Engineering a Minibinder for a NIPSNAP Domain Protein

The binder covers a surface made of helices and neighboring strands, where small alanines and aromatic side chains lie among polar and charged groups. This surface belongs to the target, a NIPSNAP domain-containing protein from unclassified Acidobacteriota, whose sequence here may represent a single domain.

Target sequence: MTRAVLIGMIAATLLPHLSRVVQQPAPAGAVYVAYYWRAKPGQLDAYNEYIRMVAVPIDEDARKAGVFEEVRTVTPGPGIAADWTHLRIFRLKEGLKDAAAAQSLSAGLDAATARIVPDEAQRKANTARASGLRDFVRQETWIELR

Starting minibinder, 85 residues: MKLSKKEEAKKLLEDLQKNPSDYSEHAYNIGAAIGQFALGDDDDKSAAKEAIKSFKKNFPDEFKEVVEFFKDSEALQEFLEEVLS

Predicted complex (target, then binder):
């Protein structure tokens, strides 16, 4: 059973003794979707170039379309042992449900890809190029603590 | 005993969480979307449906590869049929 909101029923029956406004739950803070990637051996520079030349234009189109508010790409700091080389973090608008955030981002990035690279053969070539440069490690959804 | 379609979707989501490196990026994304379609509320189902349709439309060869990857999952195939109907 999906969660039910019972607030209205309770507040309506207690008005003489409870002077309170029925409130909706506070909106959740920002939701982040994080993609962890590992460049294949010897491909770090080539993957960096792919991100700059292929991914960033798509990201900017998606951001302008309102798919997300900010994206960052980071690498592990000095002395950090990690099973990933690139972490790409998308900050989404406040109030999105965390369960839908990754799917909403995925759909928006796919649409931006189709706008920036309208030729299907070129999109396939870009996907193949990326597959030769890095491996998917994992994806996470993070909730801003408020 | 045979698991229900929803119980199989729950097991898929658990496997994605525990063993994400067993999946390509695309298999992970479609598997997660199917799990949300199967188990989520109407908003979750709508978002998952749109993500799957968008991926199939814009990356049809990669979509076929994901369907082949999951060929032995009767539950996933049934949910995909429902999404795409």
């Amino acid at each position: 059973m999906t969660r039910a909101v019972l607030i209205g029923m309770i507040a309506a029956t207690l008005l003489p003794h409870l002077s309170r406004v029925v409130q909706q739950p506070a909106p959740a803070g920002a939701v982040y979707v994080a993609y962890y990637w590992r460049a294949k051996p010897g491909q770090l520079d080539a993957y960096n170039e792919y991100i700059r030349m292929v991914a960033v234009p798509i990201d900017e189109d998606a951001r302008k379309a309102g798919v997300f508010e900010e994206v960052r790409t980071v690498t592990p700091g000095p002395g950090i042992a990690a099973d990933w080389t690139h972490l790409r973090i998308f900050r989404l608008k406040e109030g999105l449900k965390d369960a839908a955030a990754a799917q909403s981002l995925s759909a928006g990035l796919d649409a931006a890809t189709a706008r920036i690279v309208p030729d299907e053969a070129q999109r396939k070539a870009n996907t193949a190029r990326a597959s030769g440069l890095r491996d998917f490690v994992r994806q996470e959804t993070w909730i801003e603590l408020r | 005993m045979k698991l229900s379609k929803k119980e199989e979707a729950k097991k898929l989501l658990e496997d994605l969480q525990k063993n994400p490196s067993d999946y390509s990026e695309h298999a992970y994304n479609i598997g997660a979307a199917i799990g949300q379609f199967a188990l989520g509320d109407d908003d979750d189902k709508s978002a998952a449906k749109e993500a799957i349709k968008s991926f199939k439309k814009n990356f049809p060869d990669e979509f076929k590869e994901v369907v082949e990857f999951f060929k032995d999952s009767e539950a996933l195939q049934e949910f995909l049929e429902e999404v795409l109907s």

At the outset, the binder's second helix lies against target strand residues Trp37, Phe136 and Gln139 and reaches helical residues Ala99 and Gln103. Its third helix runs from target Lys97 toward Arg123, and its fourth meets target Glu120, Lys124 and Thr127. All structures and outcomes here are computed, by modelling each complex and scoring its interface, rather than measured.

Round 1. Glutamine in place of Ala32, in the binder's second helix, is predicted to boost binding greatly. Alanine only grazes target Gln103, whereas glutamine hydrogen-bonds to both Gln103 and Gln139, and binder Asn29 also gains a hydrogen bond to Gln139. The longer amide appears well suited to bridging a target helix and strand. This design becomes the current lead.

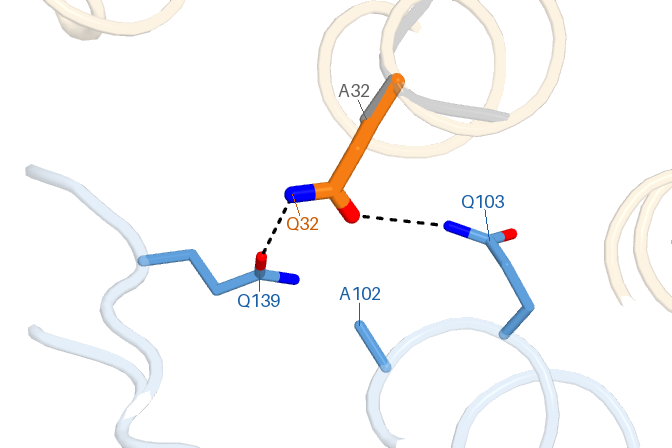
Glutamine (orange) in place of binder Ala32 (gray), with target Ala102, Gln103 and Gln139 in blue. In every panel, a dashed line is a polar contact in that particular model; the text counts only contacts that most of the models share.

Round 2. With isoleucine in place of Tyr23, in a binder loop, computed binding falls sharply. Tyrosine makes only glancing contact with target Phe136, yet the variant cannot be placed reliably on the target. So slight a contact does not explain the loss, though the ring may support the loop's shape. Tyr23 stays.

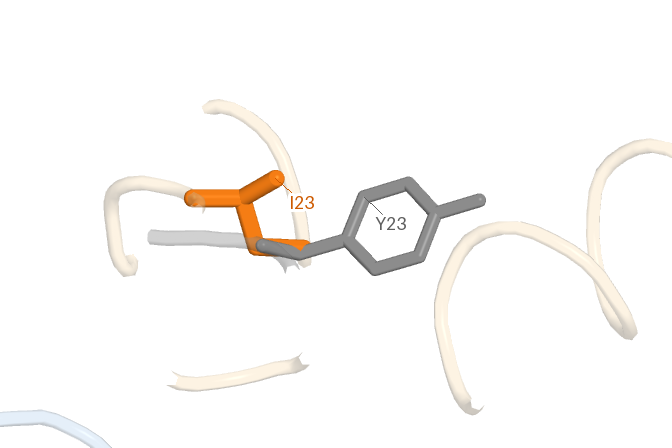
Isoleucine in place of binder Tyr23, with no target residue near enough to draw.

Round 3. Aspartate in place of Glu78, in the binder's fifth helix, leaves predicted binding about the same. Neither residue keeps contact with the target, and the mutation preserves the negative charge, so the interface probably feels little difference. The current lead is retained.

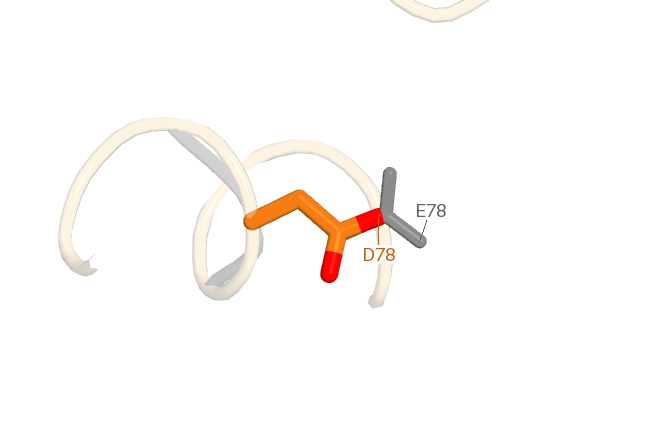
Aspartate in place of binder Glu78, with the old binder overlaid on the new pose and no target residue within drawing range.

Round 4. Glycine in place of Pro60, at the start of the binder's fourth helix, is expected to hurt binding. The proline ring rests against target Glu120, a contact that glycine loses. Exchanging a rigid residue for a flexible one may also loosen the helix. Proline is kept.

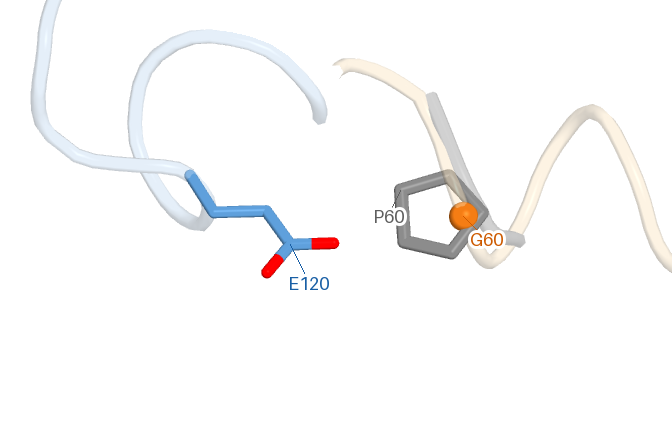
Glycine in place of binder Pro60, beside target Glu120.

Round 5. Asparagine in place of Ala48, in the binder's third helix, is inferior by the score. Asparagine packs against target Gln103, which alanine hardly reaches. Binder Ala33 also gains contact with Gln103, and binder Gln36 hydrogen-bonds to the backbone of target Ala99. These added contacts do not account for the decline, and the mutation is dropped.

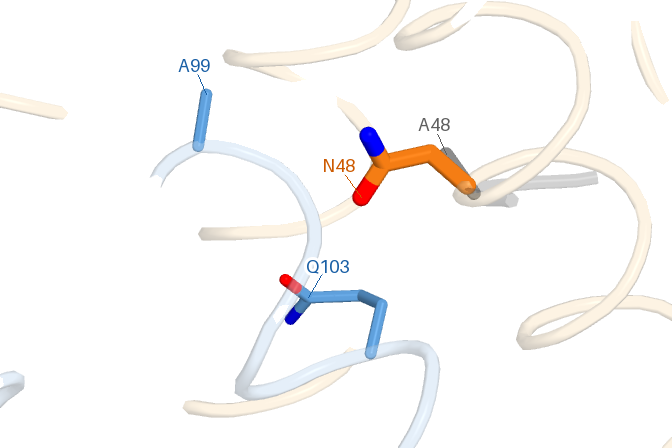
Asparagine in place of binder Ala48, with target Ala99 and Gln103.

Round 6. The design with leucine in place of Gln36, in the binder's second helix, is predicted to bind better. Glutamine merely brushes target Ala99, while leucine settles against Ala99, Ala100 and Gln103. The alanine methyl groups offer a nonpolar patch that probably suits a hydrocarbon better than an amide. Leu36 joins Gln32 in the current lead.

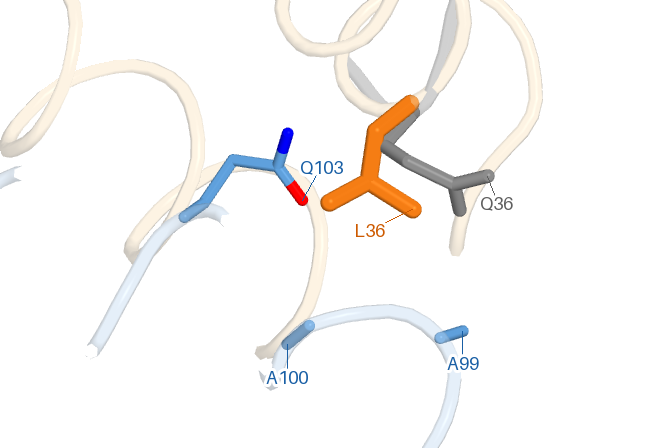
Leucine in place of binder Gln36, with target Ala99, Ala100 and Gln103.

Round 7. Glutamate in place of Ser54, in the binder's third helix, is predicted to diminish binding severely. Serine fits against target Ala107, but the variant yields no dependable model of the complex. A longer, acidic side chain may crowd this spot or repel nearby target Asp110. Serine remains.

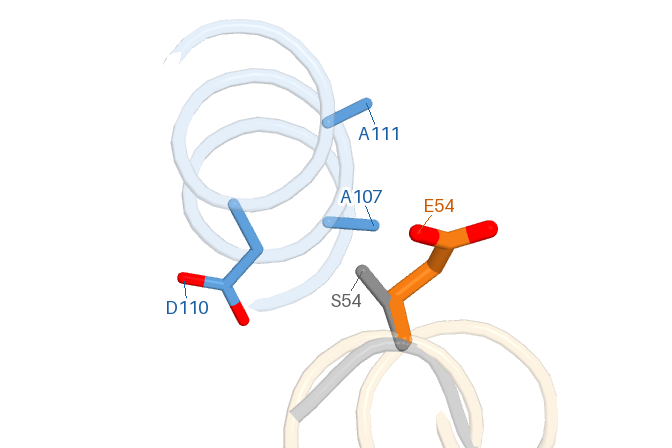
Glutamate in place of binder Ser54, overlaid on the earlier pose with target Ala107, Asp110 and Ala111.

Round 8. Aspartate in place of Asn58, at the end of the binder's third helix, sends computed binding far down. Asparagine hydrogen-bonds through its backbone to target Arg123, while the variant's placement is uncertain. Aspartate could offer the same backbone bond, so the trouble may be its new negative charge near target Asp110. The current lead stands.

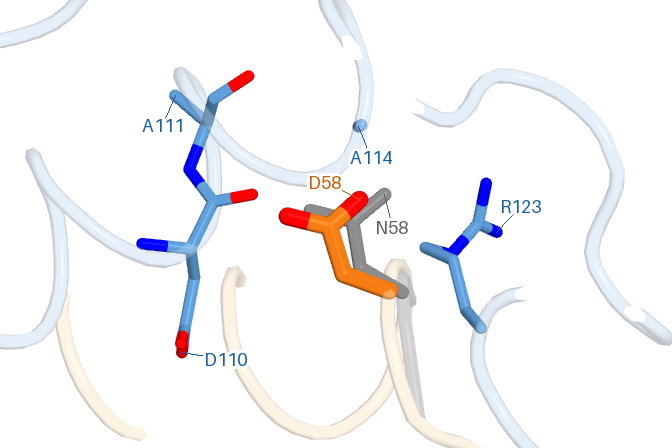
Aspartate in place of binder Asn58, overlaid on the earlier pose with target Asp110, Ala111, Ala114 and Arg123.

Round 9. Asparagine in place of Tyr28, in the binder's second helix, is far inferior by the score. Tyrosine lies against target Phe136 and Gln139, and with asparagine no trustworthy arrangement of the two proteins emerges. Lost packing may contribute in this design, although a single replacement cannot show that the ring is required. Tyrosine is retained.

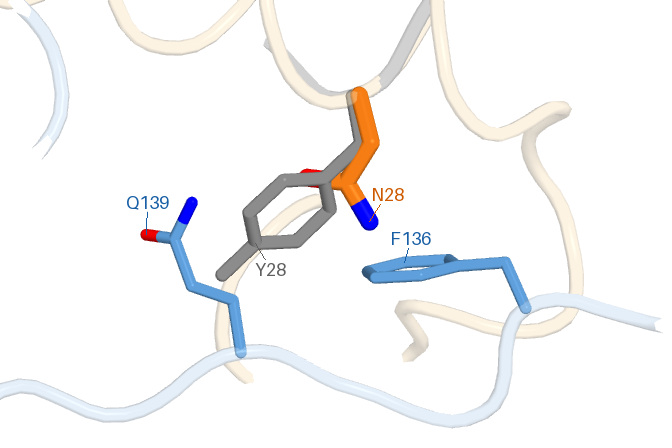
Asparagine in place of binder Tyr28, overlaid on the earlier pose with target Phe136 and Gln139.

Round 10. Leucine in place of Asp61, in the binder's fourth helix, is expected to hurt binding badly. Both residues pack against target Lys124, but only aspartate forms a salt bridge with it, and the mutated binder shifts on the target. Charge pairing appears to matter more here than contact alone. Asp61 stays.

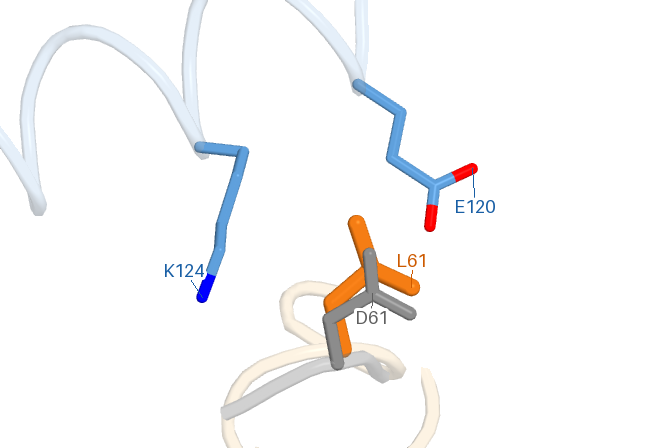
Leucine in place of binder Asp61, with target Glu120 and Lys124.

Round 11. With leucine in place of Asp44, in the binder's third helix, computed binding goes down. A salt bridge to target Lys97 gives way to packing against target Ala99 and Ala100, both of which binder Leu36 loses, so the leucines may compete for one patch. Binder Asp43 picks up a bridge to Lys97, and binder Ser21 and Asn29 gain hydrogen bonds to the target's Val137 backbone and Tyr35, respectively. These apparently fail to compensate, and aspartate is kept.

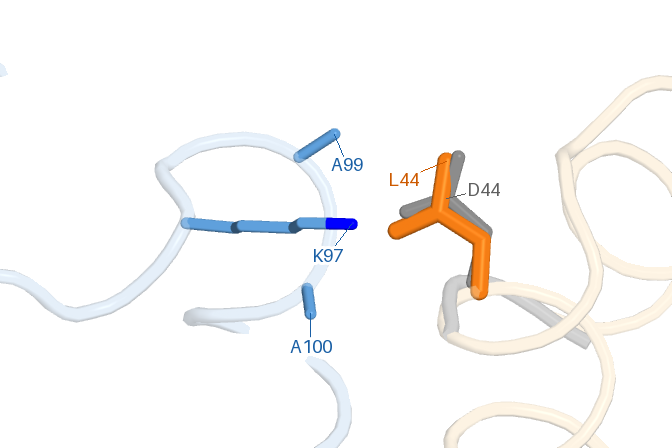
Leucine in place of binder Asp44, with target Lys97, Ala99 and Ala100.

Round 12. The design with isoleucine in place of Gln32, in the binder's second helix, is predicted to bind much worse. Hydrogen bonds to target Gln103 and Gln139 disappear, leaving only a faint touch on Gln103. Binder Asn29 loses its bond to Gln139, and contact with target Ala100 passes from binder Leu36 to Ala47. Since alanine and isoleucine both fall far short, the benefit of glutamine likely lies in hydrogen bonding more than bulk. Gln32 remains.

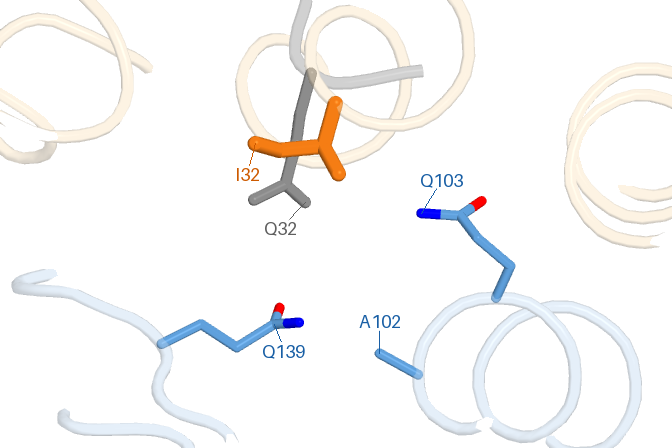
Isoleucine in place of binder Gln32, with target Ala102, Gln103 and Gln139.

Round 13. Alanine in place of Ser54, in the binder's third helix, is predicted to diminish binding greatly. Serine sits against target Ala107, whereas the alanine variant, like the glutamate one, has no reliable placement. Neither crowding nor charge explains both results. Their shared feature is loss of the hydroxyl, which may matter even though the current lead shows no hydrogen bond from it to the target. Serine is again kept.

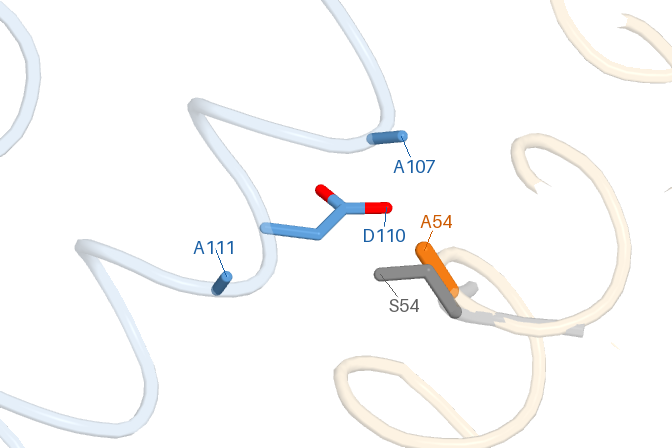
Alanine in place of binder Ser54, overlaid on the earlier pose with target Ala107, Asp110 and Ala111.

Round 14. Arginine in place of Phe55, in the binder's third helix, is superior by the score. Phenylalanine scarcely meets target Asp110, while arginine forms a salt bridge with it. The binder shifts, its Ser54 gains a hydrogen bond to Asp110, and its Asn29 switches hydrogen-bond partners from target Gln139 to Ser106. Binder Glu25 loses its salt bridge to target Arg134, and binder Phe59 leaves target Arg123. Better pairing around Asp110 seems to outweigh these losses, and Arg55 enters the current lead.

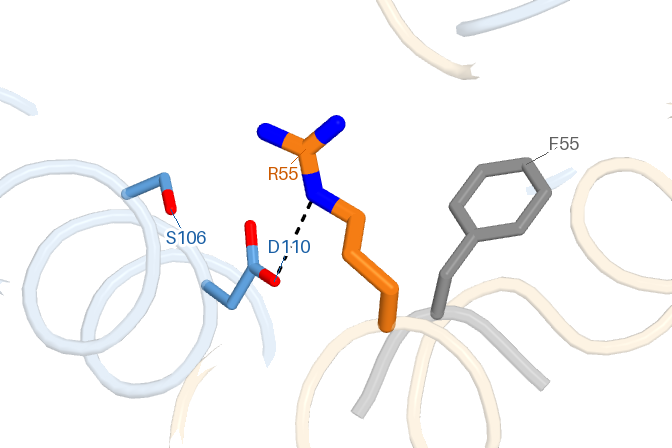
Arginine in place of binder Phe55, with target Ser106 and Asp110.

Round 15. Serine in place of Tyr28, in the binder's second helix, makes little difference to computed binding. Serine still touches target Phe136 but gives up the packing and hydrogen bond that tyrosine now makes with Gln139. Binder Gln32, Asn58 and Pro60 also lose interactions with target Gln103, Arg123 and Glu120, respectively. The contacts do not explain why serine is tolerated when asparagine is not, though the binder has acquired Arg55 and shifted since that round. The current lead keeps tyrosine.

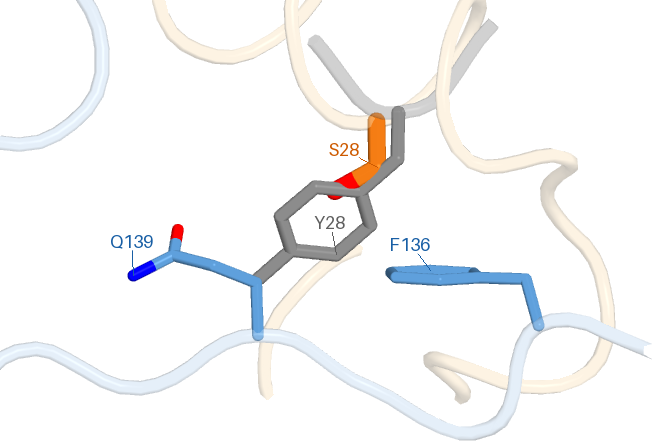
Serine in place of binder Tyr28, with target Phe136 and Gln139.

Round 16. Lysine in place of Asp44, in the binder's third helix, is expected to hurt binding. Aspartate packs and forms a salt bridge with target Lys97, whereas lysine lies against Ala99. Together with the leucine result, this suggests that the position benefits from a negative charge facing Lys97. The mutation is set aside.

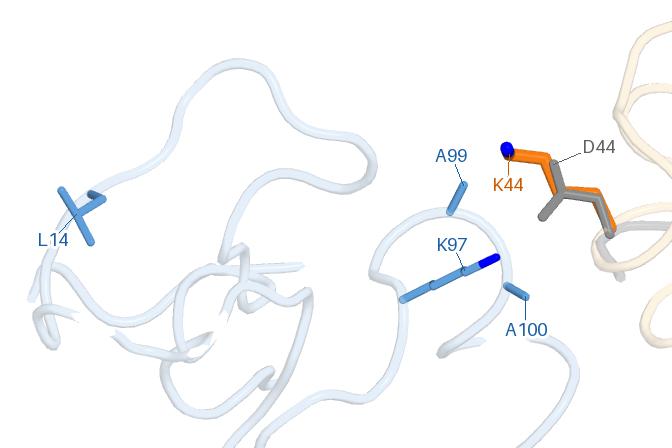
Lysine in place of binder Asp44, with target Leu14, Lys97, Ala99 and Ala100.

Round 17. With arginine in place of Gly40, in the loop between the binder's second and third helices, computed binding drops steeply. Glycine has no lasting target contact, and the variant cannot be positioned with confidence, so contacts offer no explanation. The turn may need glycine's small size or backbone freedom. Gly40 stays.

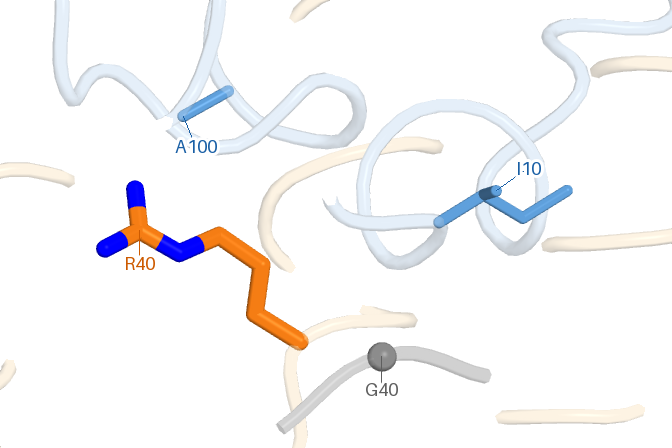
Arginine in place of binder Gly40, overlaid on the earlier pose with target Ile10 and Ala100.

The best design overall comes from round 14 and carries glutamine in place of Ala32, leucine in place of Gln36 and arginine in place of Phe55. It is predicted to bind far better than the starting design, and its interface is modelled with confidence.

Final sequence: MKLSKKEEAKKLLEDLQKNPSDYSEHAYNIGQAIGLFALGDDDDKSAAKEAIKSRKKNFPDEFKEVVEFFKDSEALQEFLEEVLS

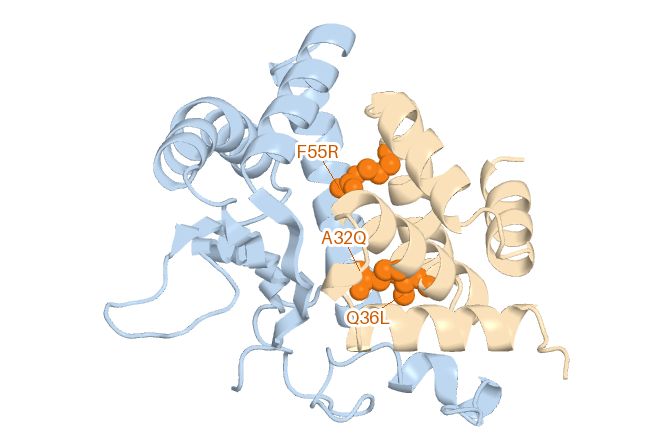
The whole final complex, with the target pale blue, the binder pale orange and side chains that differ from the start as orange spheres.

The predictions favor a binder that matches this surface patch by patch. On its second helix, that means an amide at position 32 to bridge target Gln103 and Gln139, and a nonpolar side chain at 36 to cover target Ala99 and Ala100. Around target Asp110, they favor a positive charge at binder position 55 and serine at 54. Aspartates at binder positions 44 and 61 pair with target Lys97 and Lys124 toward opposite ends of the site.

The predictions also favor keeping binder Tyr23, Gly40, Asn58 and Pro60, while position 28 accepts tyrosine or, in the final design, serine. They argue against asparagine at 28 or 48, new acidic groups near target Asp110, and nonpolar replacements for side chains that already form the key hydrogen bonds and salt bridges.